# Side-chain replacements in a minibinder against a thioredoxin-like protein

The target is a thioredoxin-like fold domain-containing protein from Chitinophagaceae.

Target sequence: MNANKIEIIEPRTVWMGNDSAPVSLVMYGDYESEACAKAQVIVDQLLKTFGNQVKFQYRHFPLTRIHQHAHKAAEAAVAAVQEGKFWEMHHLLFENRKRLGSISLKEYASEAGVKDKNFIPKLVDSVYGWTVRADLLEGVEKGVRDVPALFINDQLYSGNFSKPALTRAIQEAAPAKKKRA

Starting minibinder sequence: SLEEELEEAIKLRQKVIKILIRLFKELFRERRKGKNDEKIEKIIEQIRIYWDIFEAIEAIIDFLEKEISQ

Predicted structure:
């Protein structure tokens, strides 16, 4: 099978939560970043609190100058997207952020339910490398300089990354209820 | 001045970013078609050239920001 004929499912199309949610959260992050791991815990709590009012997307922004394994971890997450296992892999990567070498990535992929026998060869060949770089570049264009960076309804959030502050920001971003005809 | 050089480097970065975004969109569109491996390889080669330029500009910006903050 020609690898150039395979459609790659991109991070920008993957959402957690209700696709029709009135509030979108998009976080740019790095799997080796402690700050991003802590931010993900808060996002998970917000998703639970707001239910169908919020949807969440994760975009890759590996800080390759200071994090040796972040880019390959992001590639592994994109590989998991291809089999519908992104969120399982996503959480395993943050939970194990201090151990993201390629052998460990294969272990997490198997635990997430990724079945691709070519997982390691694809990481070696950087099959998903340009997809990760495209995410990073879009983040830079949107003004991301460091991570975690959160966008609420496409607006870069500049407040405290805390559950109370983000709860208020999400409530303020929600549209006023409209009277139904 | 260092501030003027930084401003010009940031402007150049934005131009290169726009070129790369257009090339990535073209790459992903051609991959979905799956019909023209030669075109895909040419787009990838262009992306590599502009990615190297982007990385060089990023290094210049990092250097200038460090020098200004001292």
């Amino acid at each position: 099978m020609n690898a150039n004929k395979i459609e790659i499912i991109e991070p920008r199309t993957v959402w957690m939560g209700n696709d029709s949610a009135p509030v979108s959260l998009v976080m740019y992050g790095d799997y080796e970043s402690e700050a991003c791991a802590k931010a993900q815990v808060i996002v998970d709590q917000l998703l639970k609190t707001f239910g169908n009012q919020v949807k969440f997307q994760y975009r890759h922004f590996p800080l390759t100058r200071i994090h040796q394994h972040a880019h390959k971890a992001a590639e592994a997450a994109v590989a998991a997207v291809q089999e519908g296992k992104f969120w399982e892999m996503h959480h395993l990567l943050f939970e194990n952020r201090k151990r993201l070498g390629s052998i460990s990535l294969k272990e997490y992929a198997s635990e997430a339910g990724v079945k691709d026998k070519n997982f390691i060869p694809k990481l070696v060949d950087s099959v998903y490398g340009w997809t990760v770089r495209a995410d990073l570049l879009e983040g830079v264009e949107k003004g991301v300089r460091d991570v975690p960076a959160l966008f609420i309804n496409d607006q870069l959030y500049s407040g405290n990354f805390s559950k109370p502050a983000l709860t208020r920001a999400i409530q303020e971003a929600a549209p006023a209820k409209k009277k139904r005809a | 001045s260092l501030e003027e050089e930084l401003e010009e480097a940031i402007k150049l970065r934005q131009k290169v970013i726009k070129i790369l975004i257009r090339l990535f969109k073209e790459l992903f569109r051609e991959r979905r078609k799956g019909k023209n491996d030669e075109k895909i390889e040419k787009i990838i080669e262009q992306i590599r050239i502009y990615w190297d330029i982007f990385e060089a500009i990023e290094a210049i910006i990092d250097f200038l920001e460090k020098e200004i903050s001292q």

All structures and changes in binding described here are computational predictions, not laboratory measurements.

## 1. Glutamate 7 to alanine

Changing glutamate 7 to alanine, in the binder's first helix, leaves the predicted stability of the complex essentially unchanged. Neither side chain makes lasting contact with the target, which probably explains why the lost charge matters so little. The starting design remains the parent, the best design so far, on which the next candidate is built.

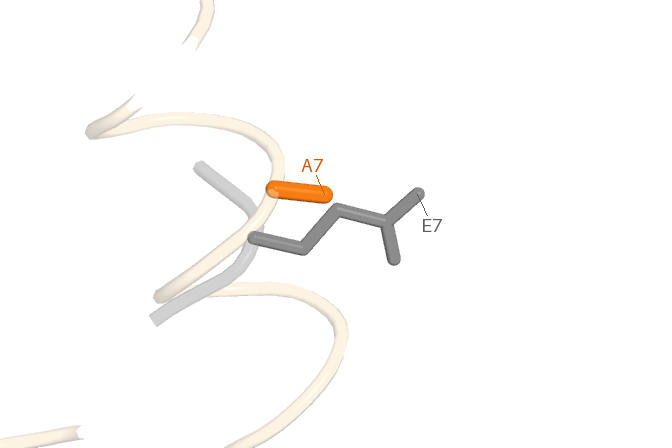
Glutamate 7 to alanine, with the old side chain in gray and the new in orange; target residues, blue in other close-ups, are too distant to appear. Throughout, dashed lines are the polar contacts of just the one model drawn; the description keeps to bonds found in a majority of the models.

## 2. Tryptophan 51 to tyrosine

In the second helix, tryptophan 51 to tyrosine is predicted neither to stabilize nor to destabilize the complex appreciably. The parent's Trp51 rests against target Arg133, Leu136 and Leu137. A smaller aromatic ring might do similar work, but the candidate cannot be placed reliably on the target, so its contacts are unknown. Trp51 is retained.

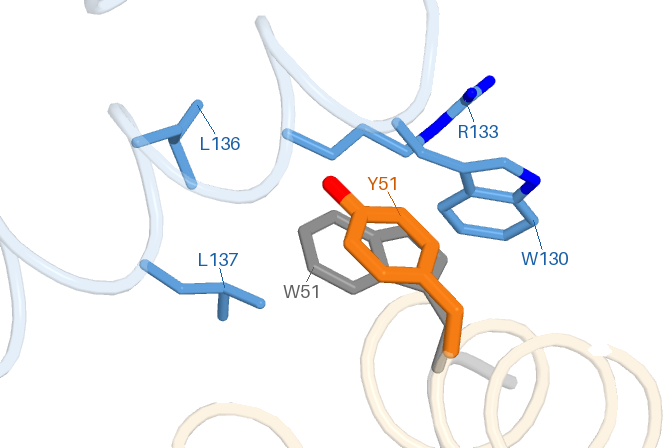
Tryptophan 51 to tyrosine, with target Trp130, Arg133, Leu136 and Leu137.

## 3. Tryptophan 51 to methionine

At the same position, tryptophan 51 to methionine is predicted to destabilize the complex. The binding arrangement is again uncertain. Comparison with tyrosine suggests that a flat ring suits the target surface around Arg133, Leu136 and Leu137 better than a flexible hydrophobic chain does. The parent is unchanged.

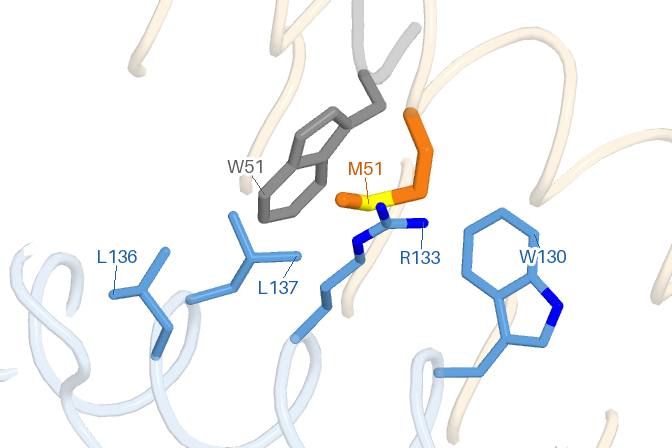
Tryptophan 51 to methionine, with target Trp130, Arg133, Leu136 and Leu137.

## 4. Isoleucine 21 to lysine

The replacement isoleucine 21 to lysine, in the first helix, is predicted to stabilize the complex. Binder Ile21 touches target Leu137 and Glu141 but offers nothing to the glutamate's charge. Lysine gives up the leucine contact, lies along Glu141 and forms a salt bridge with it, the likely source of the gain. Nearby, contact with target Val140 passes from binder Ile17 to Phe54. This candidate becomes the parent.

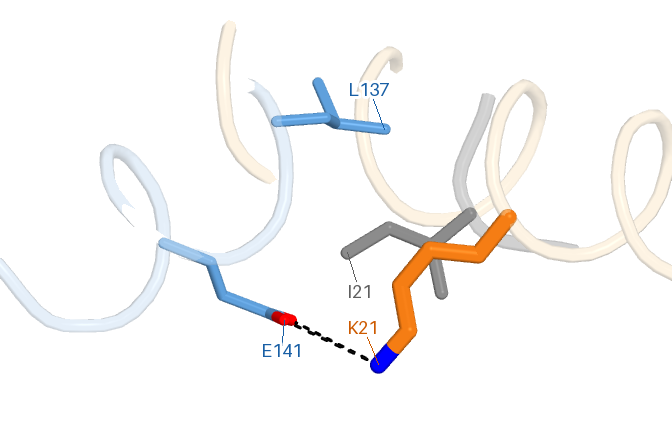
Isoleucine 21 to lysine, beside target Leu137 and Glu141.

## 5. Isoleucine 47 to leucine

With isoleucine 47 to leucine, in the second helix, the complex is predicted to become more stable. Both isomers lie against target Trp130, and after the replacement binder Trp51 reaches that ring too. Moving the side chain's branch away from the backbone may allow a closer fit, and leucine is also generally better suited to helices. Leu47 is carried forward.

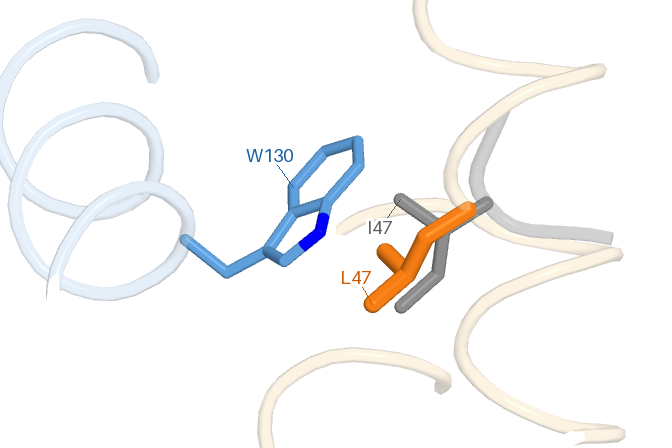
Isoleucine 47 to leucine, beside target Trp130.

## 6. Arginine 31 to asparagine and arginine 48 to histidine

This candidate combines arginine 31 to asparagine in the first helix with arginine 48 to histidine in the second, and is predicted to stabilize the complex. Binder Asn31 keeps the arginine's contact with target Ile8 and adds a hydrogen bond to its backbone, a role well suited to a short amide. Binder His48, like its predecessor, rests on target Trp130.

Binder Leu27 and Phe28 also gain contact with target Ile8, and Phe28 leaves target Ala134 while reaching Pro11. A closer fit to the target's N-terminal loop may explain the gain, although neither replacement can be credited separately. Both enter the parent.

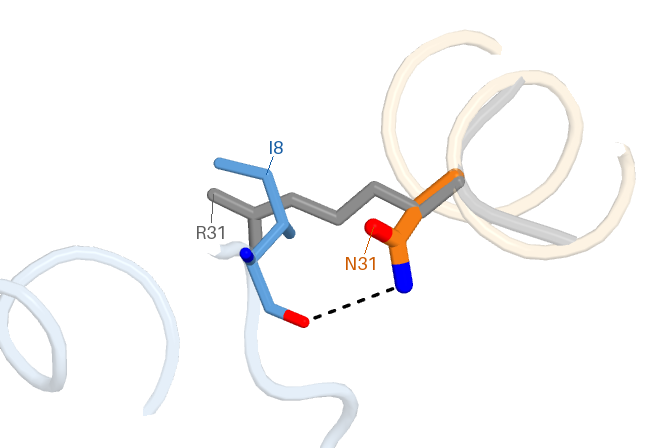
Arginine 31 to asparagine at target Ile8, with the old binder superimposed on the new pose.

## 7. Phenylalanine 54 to alanine

Changing phenylalanine 54 to alanine, in the second helix, is predicted to destabilize the complex severely. The phenyl ring covers target Leu136, Leu137 and Val140, whereas alanine makes no persistent contact. Binder Trp51 also loses target Leu137, although binder Phe28 regains target Ala134. Uncovering the hydrophobic patch is the probable cost, and the parent keeps Phe54.

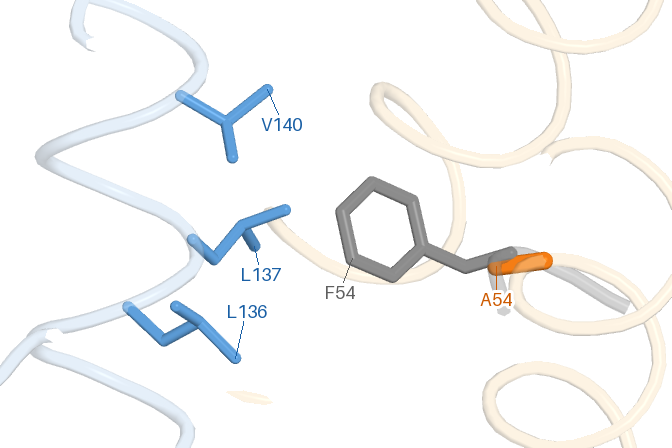
Phenylalanine 54 to alanine, with target Leu136, Leu137 and Val140.

## 8. Arginine 32 to serine

Arginine 32 to serine, in the first helix, is predicted to destabilize the complex. In the parent, Arg32 forms a salt bridge with target Glu10. The short, neutral serine has no steady partner, and binder Ile40 also loses contact with target Ile8. The charge pair therefore seems to help hold the binder against this loop. Arg32 stays.

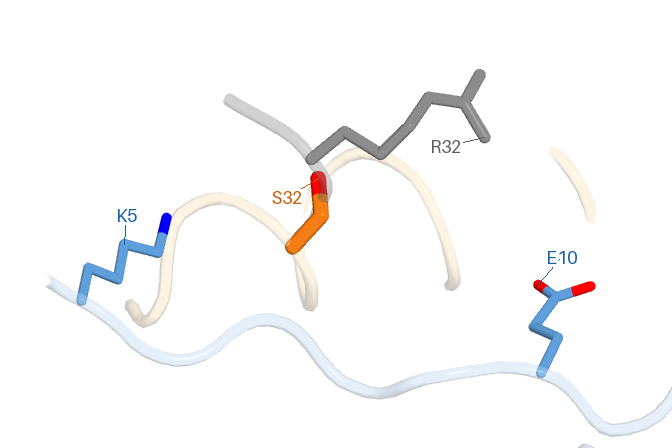
Arginine 32 to serine, with target Lys5 and Glu10.

## 9. Phenylalanine 24 to tyrosine and arginine 32 to phenylalanine

Two first-helix replacements, phenylalanine 24 to tyrosine and arginine 32 to phenylalanine, are together predicted to destabilize the complex greatly. Binder Phe24 sits among target Trp130, Arg133, Ala134 and Leu137. Tyrosine forms hydrogen bonds to target Glu10 and Thr131 but no longer touches Arg133 or Leu137. Binder Phe32 meets target Ile8, and the salt bridge to Glu10 disappears.

The binder shifts as well, gaining contacts with target Val140 and Glu141 while losing Leu27's contact with target Ile8, Phe28's with target Pro11, and the hydrogen bond from Asn31. The new interactions apparently fail to compensate, but the tyrosine's share of the loss is unresolved. Neither replacement is kept.

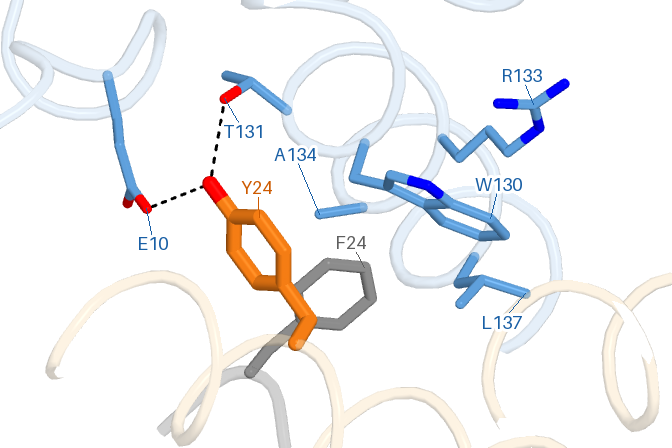
Phenylalanine 24 to tyrosine, with target Glu10, Trp130, Thr131, Arg133, Ala134 and Leu137.

## 10. Tryptophan 51 to glutamate and glutamate 58 to tyrosine

Pairing tryptophan 51 to glutamate with glutamate 58 to tyrosine, both in the second helix, is predicted to destabilize the complex sharply. In the parent, Trp51 spans target Trp130, Arg133, Leu136 and Leu137, while binder Glu58 forms a salt bridge with target Arg145. No dependable arrangement emerges for the candidate. A carboxylate is plausibly a poor substitute for a ring beside the target's leucines, but either replacement could contribute. The parent stands.

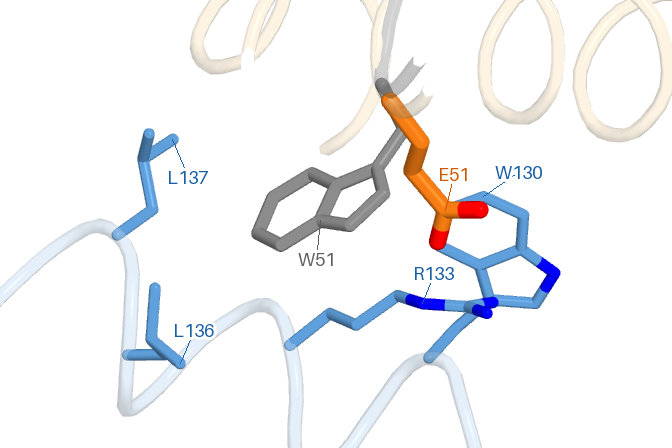
Tryptophan 51 to glutamate, with the candidate superimposed on the parent's pose beside target Trp130, Arg133, Leu136 and Leu137.

## 11. Histidine 48 to leucine

Histidine 48 to leucine, in the second helix, is predicted to destabilize the complex. Both side chains touch target Trp130. Binder Leu27 gains contact with that ring, while binder Ile40 loses target Ile8. These changes do not clearly explain the result, and His48 is retained.

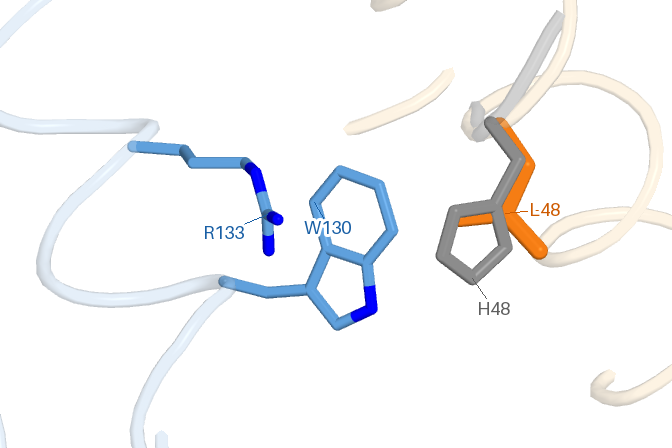
Histidine 48 to leucine, with target Trp130 and Arg133.

## 12. Glutamate 55 to aspartate

Predicted stability stays about the same on changing glutamate 55 to aspartate in the second helix. The glutamate only grazes target Thr64, whereas aspartate forms a salt bridge with target Arg65. That pairing may do little more than repay the cost of drawing both charges away from water. The parent keeps Glu55.

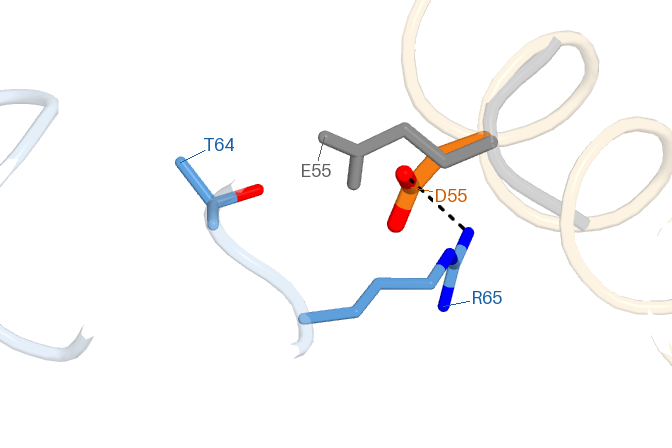
Glutamate 55 to aspartate, with target Thr64 and Arg65.

## 13. Glutamate 58 to leucine

One turn farther along the second helix, glutamate 58 to leucine is predicted to stabilize the complex. A salt bridge with target Arg145 gives way to nonpolar contact with target Val140. Leucine probably extends the hydrophobic surface formed by binder Trp51 and Phe54, which here seems worth more than the charge pair. This candidate becomes the parent.

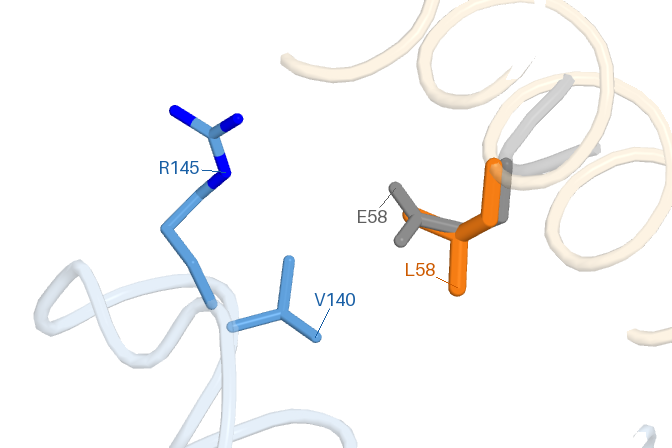
Glutamate 58 to leucine, with target Val140 and Arg145.

## 14. Glutamate 55 to tryptophan

The second-helix replacement glutamate 55 to tryptophan is predicted to destabilize the complex. Where glutamate merely brushes target Thr64, tryptophan lies against target Arg65 and Leu136. Binder Leu27 and Phe28 also gain target Trp130 and Ala134, respectively. The added contacts do not account for the loss, though removing a negative charge near the target's Arg65 may matter, consistent with the tolerance of aspartate. Glu55 remains.

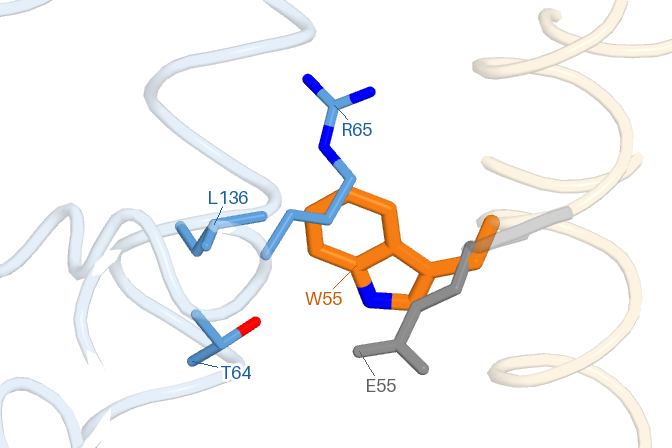
Glutamate 55 to tryptophan, with target Thr64, Arg65 and Leu136.

## 15. Leucine 27 to alanine and arginine 32 to glutamine

Together, leucine 27 to alanine and arginine 32 to glutamine, both in the first helix, are predicted to destabilize the complex. Binder Ala27 still touches target Ile8, now joined by binder Phe24, but neutral glutamine cannot maintain the salt bridge to target Glu10. Binder Asn31 loses its hydrogen bond to the target backbone, and binder Ile40 and Glu41 part from target Ile6. A looser hold on the loop is a plausible cause, though the two effects cannot be separated. Neither replacement is adopted.

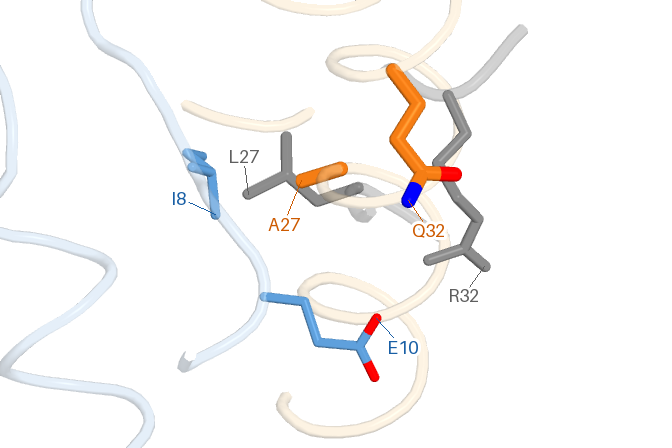
Leucine 27 to alanine and arginine 32 to glutamine, with target Ile8 and Glu10.

## The resulting design and the target's preferences

The best design overall is candidate 13: SLEEELEEAIKLRQKVIKILKRLFKELFRENRKGKNDEKIEKIIEQLHIYWDIFEAILAIIDFLEKEISQ

It carries Lys21, Asn31, Leu47, His48 and Leu58. Its interface is modelled with confidence, and its complex is predicted to be far more stable than that of the starting design.

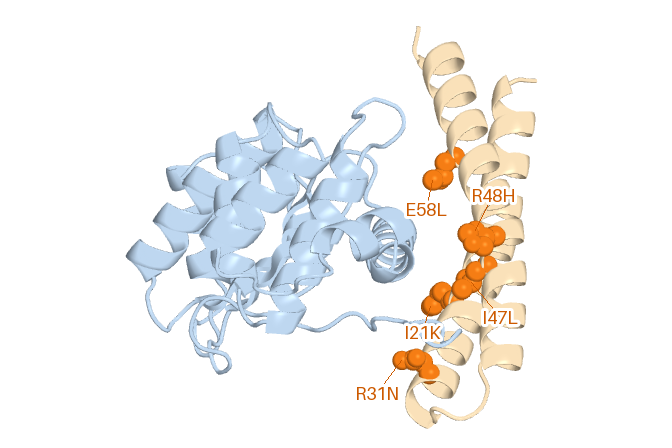
The final complex, with the target in pale blue, the binder in pale orange and the side chains that differ from the start as orange spheres.

The predictions favor a hydrophobic binder face against the target's helical surface from Trp130 to Val140. Binder Phe24, Trp51 and Phe54 form its aromatic center, with aliphatic Ile17, Leu20, Leu47 and Leu58 around them. Beside target Trp130, leucine is preferred to isoleucine at binder position 47, and histidine to leucine at 48.

Around this center, the predictions favor positive side chains at binder positions 21 and 32, facing target Glu141 and Glu10. Along the target's N-terminal loop, the favored design offers nonpolar Leu27 and Phe28 and a hydrogen bond from Asn31 to the backbone, although their individual contributions are untested.

The predictions argue against removing the ring at binder position 51 or 54, neutralizing position 32, or placing tryptophan at 55. Tyrosine at 24 is suspect but is tested only in combination. Added contacts alone do not ensure a predicted gain: the favored replacements keep the aromatic center intact and match the chemistry of the target surface beside it.